# Editing an antibody against a 4Fe-4S ferredoxin-type protein

Our target was a 4Fe-4S ferredoxin-type domain-containing protein from unclassified Anaerolineae.

Target sequence: MVVLKGMSAMIQNSKTQIQAVPWVNVALCQACDKCLARSICRSKALVQLDREEPPFVDGSRCYGCDLCIPACPFGAIGLNQ

Starting antibody Fv, numbered sequentially along each chain: VH: EVQLVESGGGLVQPGGSLRLSCAASEFTYYNPIMSWVRQAPGKGLEWVSVIFSGDYTYYADSVKGRFTISRDNSKNTLYLQMNSLRAEDTGVYYCARIETIDSFYWGQGTLVTVSS VL: DIQMTQSPSSLSASVGDRVTITCQASQDIYGLFNWYQQKPGKAPKLLIFDIDNLQTGVPSRFSASGSGTDFTFTISSLQPEDIATYYCHQFDGYVQTFGQGTRLEIK

In silico complex, binder last:
């Protein structure tokens, strides 16, 4: 895997396309109280509205750095769907 | 509580190889972030390598190309393969496990001595 | 890479004293920033996580603060069992960096 300063290869799209944002697979998510992926999200795009609820990605805040994807030990965060 | 036990340290000559192991006390169905951190005698802590839940790996510049981090899920064990060892690689090697922002577990370390 | 400059490198203080340790990063820290305690012959122990959150079981005399590049760790009333080396630590993206450590002794 080649990552330029925490950016994914998917960020190499042309300027006419919007980078896909991560999403949370609620079936895999454990709704951790002290979620590591949320803590490393620099733009605060990974939002948890209530305790014991899975977070979701607020696309208006997300810059597509993808640091959250490998940070979830349960594999609950991904790009495709 | 998770306990981590490192092993495989010892005395090795420069240019030699050594494989460290870190066994976790409990099986997990998921893959937490695992790291190796080393400490030269009388010196501070130095990060060596990390493996993420998707098995993405990253290395400190000082060890790139010489060290390989890996894990075997069937054995609940983390490894560090160290090749082309140098005297400056001498130190105590700790494994660390990160699950959440406050769930950091450390082993007690294994000593690696690289000397002629 | 981010460099972490920790001050002072060593410190001698009396029981009951207020102790302050600082850590300065070479660039803004956006990821995790932690403080560790390490006693001789032992593995590091997490005291404070994510800038200013006290780990379970850590006495309230320990505290920390900071943002951007400047971080501070404080022991409000030093106790004999606080003899240790203290490290700041950042984990931003894929790379981790420790400060060089502050060795704390009792006079």
């Amino acid at each position: 895997m080649v990552v330029l300063k925490g950016m994914s290869a998917m960020i190499q799209n042309s300027k006419t396309q919007i980078q896909a944002v991560p999403w949370v697979n609620v079936a895999l998510c454990q709704a951790c109280d002290k979620c590591l992926a949320r803590s490393i999200c620099r733009s605060k795009a990974l939002v948890q509205l209530d305790r014991e609820e899975p977070p979701f990605v607020d696309g208006s805040r997300c810059y597509g750095c993808d640091l959250c994807i490998p940070a979830c030990p349960f594999g609950a965060i991904g790009l495709n769907q | 509580e998770v306990q981590l036990v490192e092993s495989g340290g010892g005395l090795v000559q420069p240019g030699g190889s050594l494989r460290l192991s870190c066994a976790a006390s409990e099986f997990t169905y998921y893959n937490p972030i695992m790291s190796w951190v080393r400490q030269a005698p009388g010196k501070g802590l130095e990060w060596v390598s990390v493996i993420f839940s998707g098995d993405y790996t990253y290395y400190a510049d000082s060890v790139k190309g010489r060290f390989t981090i890996s894990r075997d899920n069937s054995k609940n064990t983390l490894y560090l393969q160290m090749n082309s060892l140098r005297a400056e690689d001498t130190g105590v090697y700790y494994c660390a496990r990160i699950e959440t922002i406050d769930s950091f577990y450390w082993g007690q370390g294994t000593l690696v001595t690289v000397s002629s | 890479d981010i460099q972490m400059t920790q001050s002072p490198s060593s410190l001698s203080a009396s029981v009951g004293d207020r102790v302050t340790i600082t850590c300065q990063a070479s660039q803004d820290i956006y990821g995790l920033f932690n403080w560790y305690q390490q006693k001789p012959g032992k593995a590091p122990k997490l005291l404070i996580f994510d800038i200013d959150n006290l780990q379970t079981g850590v006495p309230s005399r320990f505290s920390a603060s900071g943002s951007g590049t400047d971080f501070t760790f404080t022991i409000s009333s030093l106790q004999p069992e606080d003899i240790a080396t203290y490290y700041c630590h950042q984990f931003d993206g894929y790379v981790q960096t420790f400060g060089q450590g502050t060795r704390l002794e009792i006079k």

Every structure and binding outcome here came from computation, and none from experiment.

## Heavy-chain F52M

We begin with heavy-chain F52M, in CDR-H2, which gave a predicted gain and became the incumbent. The starting antibody could not be placed reliably on the target, whereas Met52 settled against target Pro70 and Ala71. A flexible hydrophobic chain may have fitted there more easily than a rigid ring.

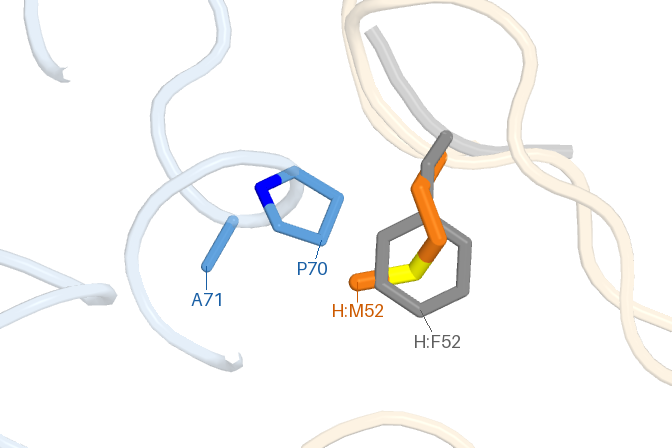
Heavy-chain F52M, with the old side chain in gray, the new one in orange, and target Pro70 and Ala71 in blue. The close-ups each come from a single predicted structure, whose polar contacts are dashed; only those that persist from model to model count as bonds in the text.

## Heavy-chain I101Q

Heavy-chain I101Q, in CDR-H3, was predicted to be neutral, so the incumbent stayed. Both residues formed a backbone hydrogen bond with target Lys34. Glutamine added a bond to the target Cys35 backbone and reached Ser39, but gave up packing on Leu36, perhaps an even trade.

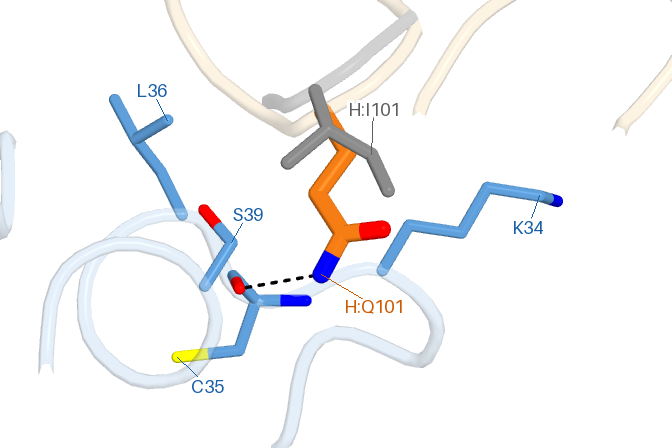
Heavy-chain I101Q with target Lys34, Cys35, Leu36 and Ser39.

## Heavy-chain N31T

In CDR-H1, heavy-chain N31T left predicted binding about the same and was set aside. This position hydrogen-bonded to target Pro73 backbone to backbone, which threonine could do just as asparagine had.

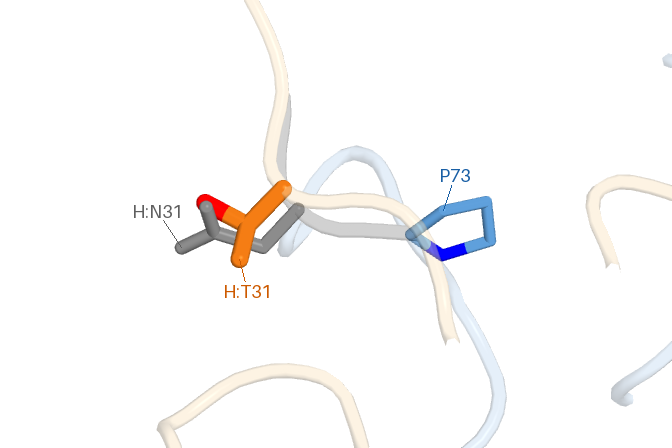
Heavy-chain N31T beside target Pro73.

## Heavy-chain S53Y

The heavy-chain S53Y mutant was predicted to bind better and took over as incumbent. This CDR-H2 position kept its backbone bond to target Pro70, lost a hydrogen bond to Cys72, and exchanged packing on Pro73 for Gly75. Heavy-chain Ile33 also met target Leu36. The ring's broader surface plausibly outweighed serine's lost bond.

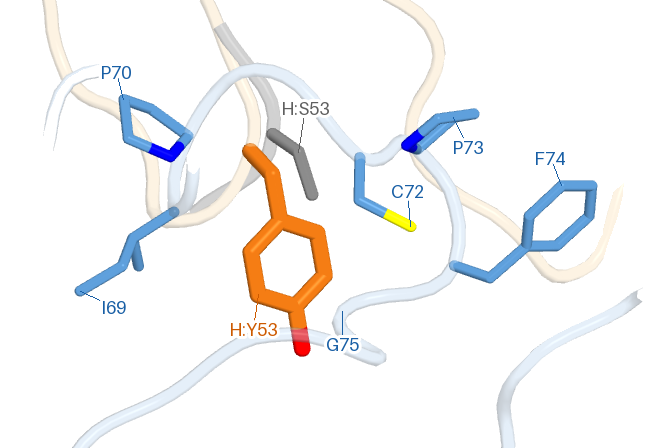
Heavy-chain S53Y with target Pro70, Cys72, Pro73 and Gly75.

## Heavy-chain Y56F + light-chain L32R

Heavy-chain Y56F + light-chain L32R brought a predicted loss, and neither edit was kept. Phe56 rested on target Pro70 as tyrosine had. Arg32, in CDR-L1, hydrogen-bonded to target Ser39 but left Leu36, and the salt bridge between heavy-chain Asp102 and target Lys34 disappeared. The added positive charge may have unsettled this region, though neither edit was tested alone.

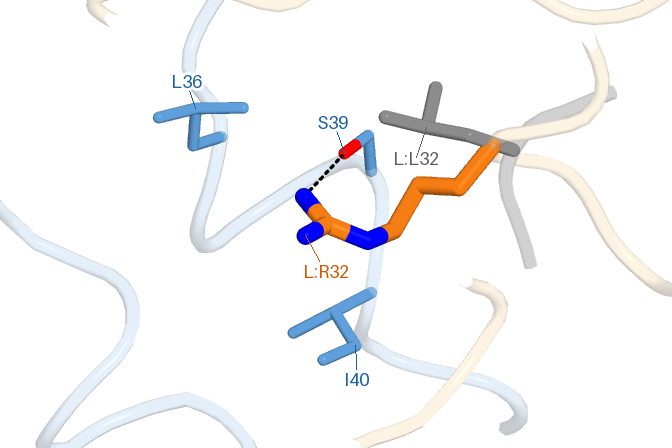
Light-chain L32R with target Leu36, Ser39 and Ile40.

## Light-chain Y94S

Light-chain Y94S, in CDR-L3, was predicted to be beneficial and was carried forward. Tyrosine had leaned on target Leu67, which serine only grazed. Other light-chain packing also fell away, while heavy-chain Tyr53 reached target Pro73. These contacts did not readily explain the gain.

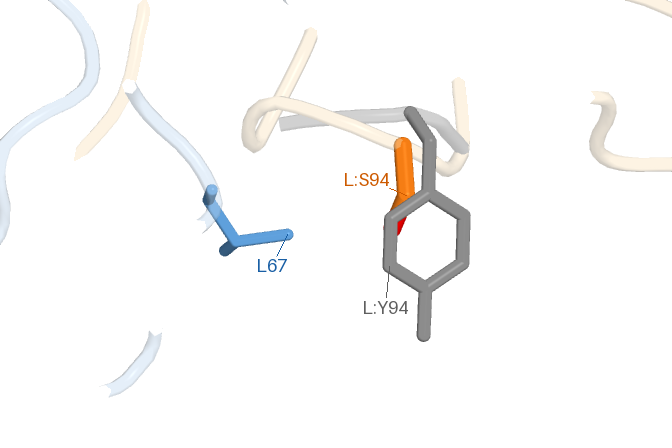
Light-chain Y94S beside target Leu67.

## Heavy-chain Y29L + Y30V

Next came heavy-chain Y29L + Y30V, predicted to be neutral and not retained. In CDR-H1, Val30 lost tyrosine's hold on target Pro73 and Phe74, and heavy-chain Asn31 lost its backbone bond. Leu29, however, covered both target residues where Tyr29 had touched only Phe74, which may have compensated.

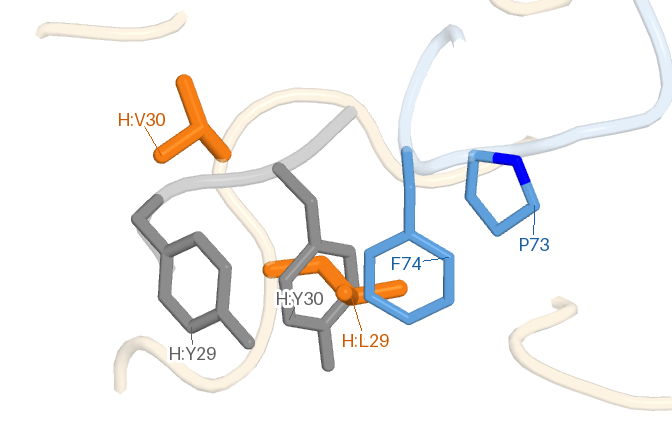
Heavy-chain Y29L + Y30V with target Pro73 and Phe74, the old binder overlaid on the new pose.

## Heavy-chain N31A + Y56V

With heavy-chain N31A + Y56V we had a predicted gain and a new incumbent. Ala31 preserved the backbone bond to target Pro73, and Val56 still sat against target Pro70. Smaller side chains evidently sufficed, but the contacts revealed neither why the pair helped nor which edit mattered.

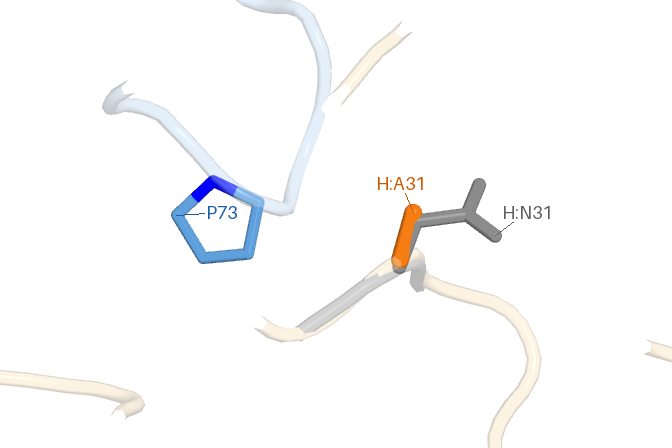
Heavy-chain N31A beside target Pro73.

## Light-chain Y30F + D92P

Light-chain Y30F + D92P made no appreciable predicted difference, and the incumbent stood. Phe30 lay against target Arg42 as tyrosine had, suggesting that the hydroxyl was dispensable. Light-chain position 92 merely brushed target Ile40 and Leu67, whether aspartate or proline.

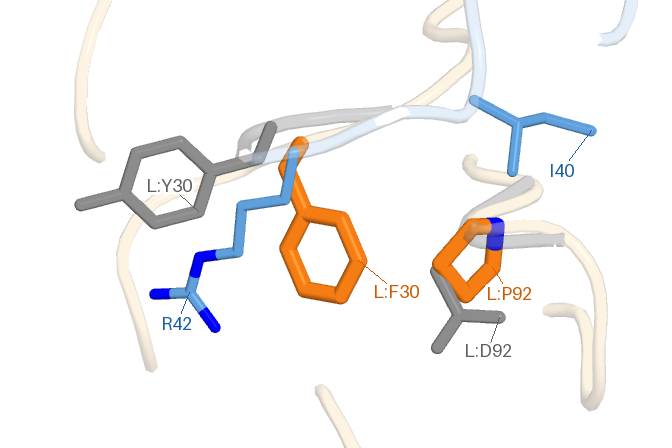
Light-chain Y30F + D92P with target Ile40 and Arg42.

## Heavy-chain D102Q

Heavy-chain D102Q, in CDR-H3, was predicted to be neutral and was not adopted. Glutamine stayed against target Lys34 but gave up aspartate's salt bridge. That charge pair apparently contributed little overall, as can happen when water competes for both partners.

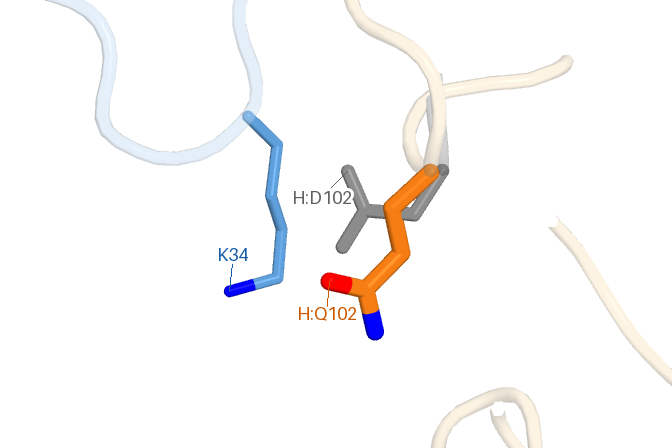
Heavy-chain D102Q beside target Lys34.

## Heavy-chain I101Q + D102Q

The combined mutant, heavy-chain I101Q + D102Q, was predicted to bind better and became the incumbent. Before, these positions had offered packing, a backbone bond and the salt bridge. Now Gln101 hydrogen-bonded to the target backbone at Asp33 and Lys34, while Gln102 bonded to it at Lys34 and Cys35. Gln102 also bonded to target Ser39 and covered Leu36.

Recall that each edit alone had been neutral, although I101Q was tried on an earlier incumbent. Glutamine can both donate and accept hydrogen bonds, and together the pair probably let the loop settle differently along the target's backbone.

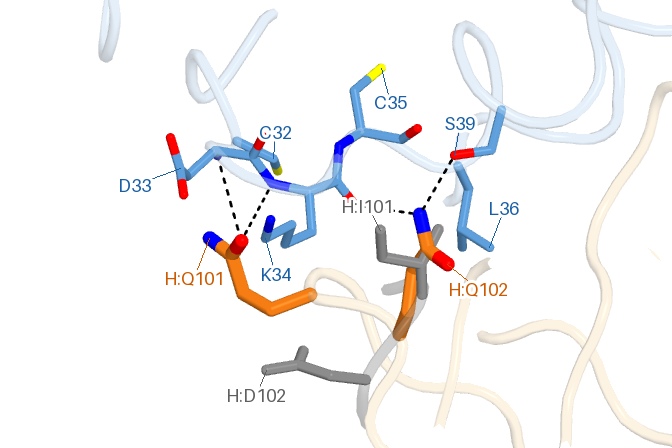
Heavy-chain I101Q + D102Q with target Cys32 through Leu36 and Ser39, the old binder overlaid on the new pose.

## Heavy-chain Y30W + light-chain G93A

Heavy-chain Y30W + light-chain G93A produced a large predicted loss and was dropped. Trp30 still covered target Pro73 and Phe74, and Ala93 pressed on target Ile40 and Leu67, which glycine had only skimmed. Meanwhile, CDR-H3 lost packing on target Pro73 and Cys32. Extra bulk at either site may have shifted the antibody.

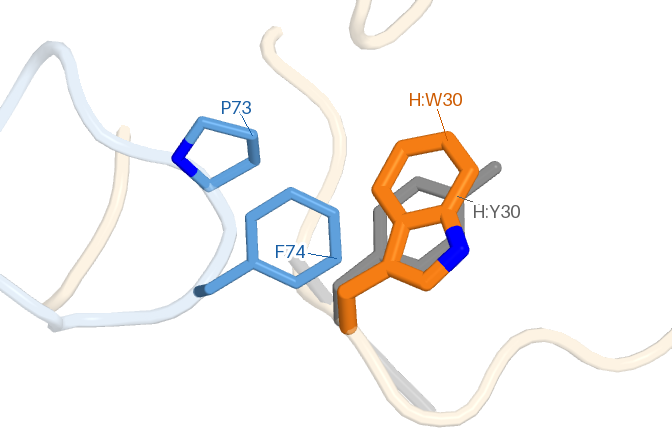
Heavy-chain Y30W with target Pro73 and Phe74.

## Heavy-chain P32A + Y53R

Heavy-chain P32A + Y53R was predicted to be strongly deleterious, leaving the incumbent in place. Pro32 had scarcely touched the target, while Tyr53 had rested on target Pro70, Phe74 and Gly75. The mutant had no dependable docking arrangement to compare. Losing proline's stiffness, or putting a charge on a nonpolar patch, could have been responsible.

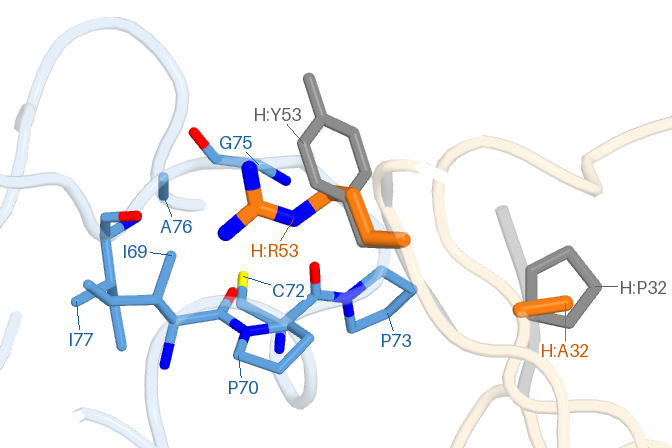
Heavy-chain P32A + Y53R overlaid on the earlier design's pose, with target Pro70, Cys72, Pro73 and Gly75.

## Light-chain F49A + F91W

The light-chain F49A + F91W mutant was predicted to bind worse and was discarded. Alanine at framework position 49 removed packing on target Lys34. Trp91, in CDR-L3, kept target Ile40 and added Ala71, yet heavy-chain Gln101 lost its bond to target Asp33. Either the missing ring or the enlarged one may have disturbed CDR-H3.

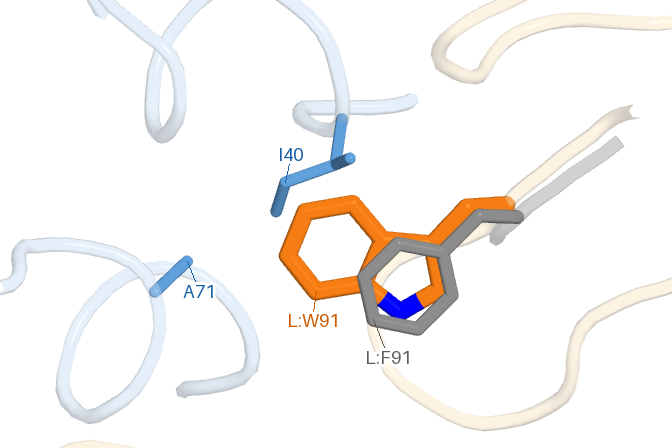
Light-chain F91W with target Ile40 and Ala71.

## Heavy-chain Y30V

On its own, heavy-chain Y30V gave a predicted loss, so tyrosine stayed. The ring had spanned target Pro73 and Phe74, whereas valine hardly reached Pro73. This fitted the idea that heavy-chain Leu29 had compensated in the earlier pair, though the incumbent had also changed since then.

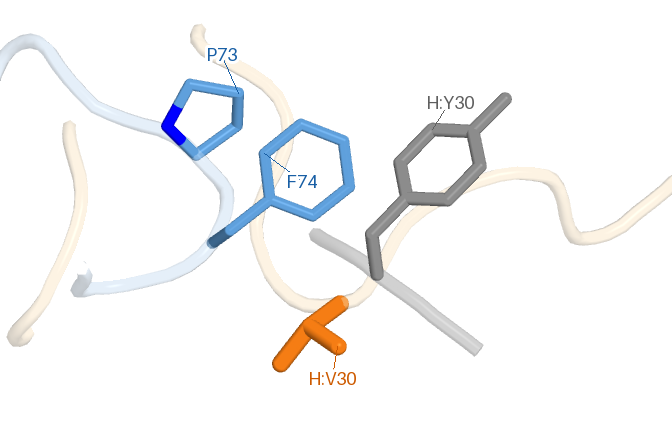
Heavy-chain Y30V with target Pro73 and Phe74.

## Light-chain D50N

For light-chain D50N, in CDR-L2, predicted binding was essentially unchanged, and the incumbent remained. Aspartate had hydrogen-bonded to target Ser39, while asparagine made only glancing contact, so that bond seemed to matter little.

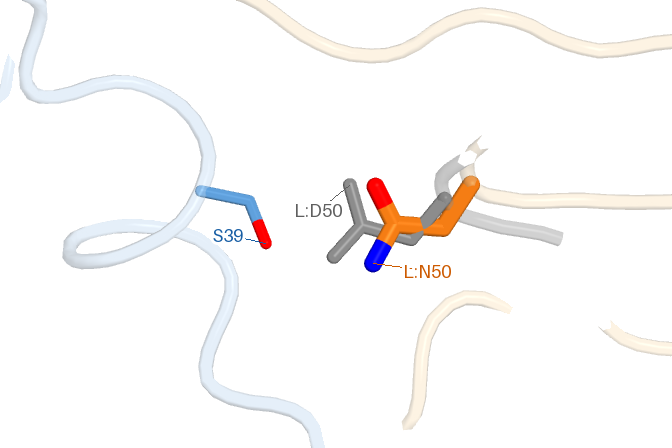
Light-chain D50N beside target Ser39.

## Heavy-chain A31L + light-chain F91L

Heavy-chain A31L + light-chain F91L was predicted to bind far worse and was rejected. Ala31 had bonded to the target Pro73 backbone and Phe91 had rested on target Ile40, but the mutant could not be positioned with confidence. Leucine may have crowded the first site or fitted the second poorly.

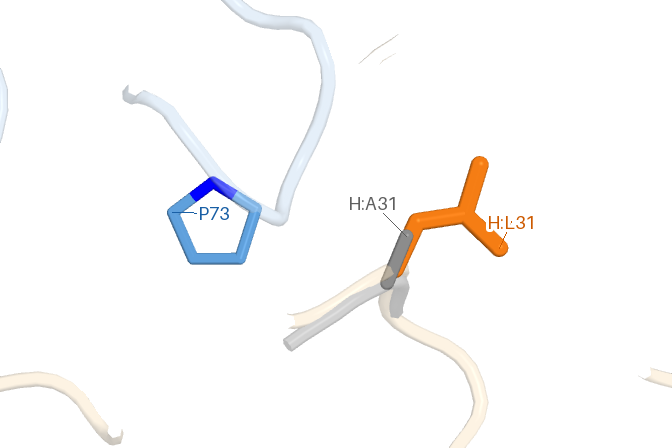
Heavy-chain A31L overlaid on the earlier design's pose, with target Pro73.

## The resulting design and what the predictions favored

The best design carried heavy-chain N31A + F52M + S53Y + Y56V + I101Q + D102Q and light-chain Y94S. It was predicted to bind far better than the start, with a confidently modelled interface.

Its sequence: VH: EVQLVESGGGLVQPGGSLRLSCAASEFTYYAPIMSWVRQAPGKGLEWVSVIMYGDVTYYADSVKGRFTISRDNSKNTLYLQMNSLRAEDTGVYYCARIETQQSFYWGQGTLVTVSS VL: DIQMTQSPSSLSASVGDRVTITCQASQDIYGLFNWYQQKPGKAPKLLIFDIDNLQTGVPSRFSASGSGTDFTFTISSLQPEDIATYYCHQFDGSVQTFGQGTRLEIK

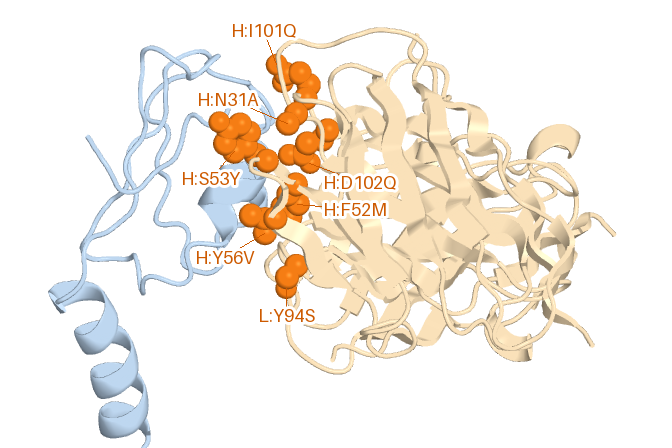
The whole final complex, with the target in pale blue, the binder in pale orange, and side chains that differ from the start as orange spheres.

So what did this target want? Along its stretch from Pro70 to Gly75, the predictions favored nonpolar and aromatic cover from the heavy chain: flexible methionine at 52, and tyrosine at 30 and 53. Heavy-chain positions 31 and 53 supplied backbone hydrogen bonds, and alanine at 31 and valine at 56 were large enough.

Along target Cys32 to Ser39, they favored paired glutamines at heavy-chain 101 and 102, bonding to the target backbone, over a salt bridge to Lys34. In the light chain, they preferred serine to tyrosine at 94, while the charge at 50 appeared optional.

The predictions argued against shortening heavy-chain Tyr30 to valine alone. More tentatively, since these edits came in pairs, they favored avoiding arginine at heavy-chain 53 or light-chain 32, tryptophan at heavy-chain 30 and leucine at heavy-chain 31. On the same evidence, they favored leaving heavy-chain Pro32 and light-chain Phe49, Phe91 and Gly93 as they were.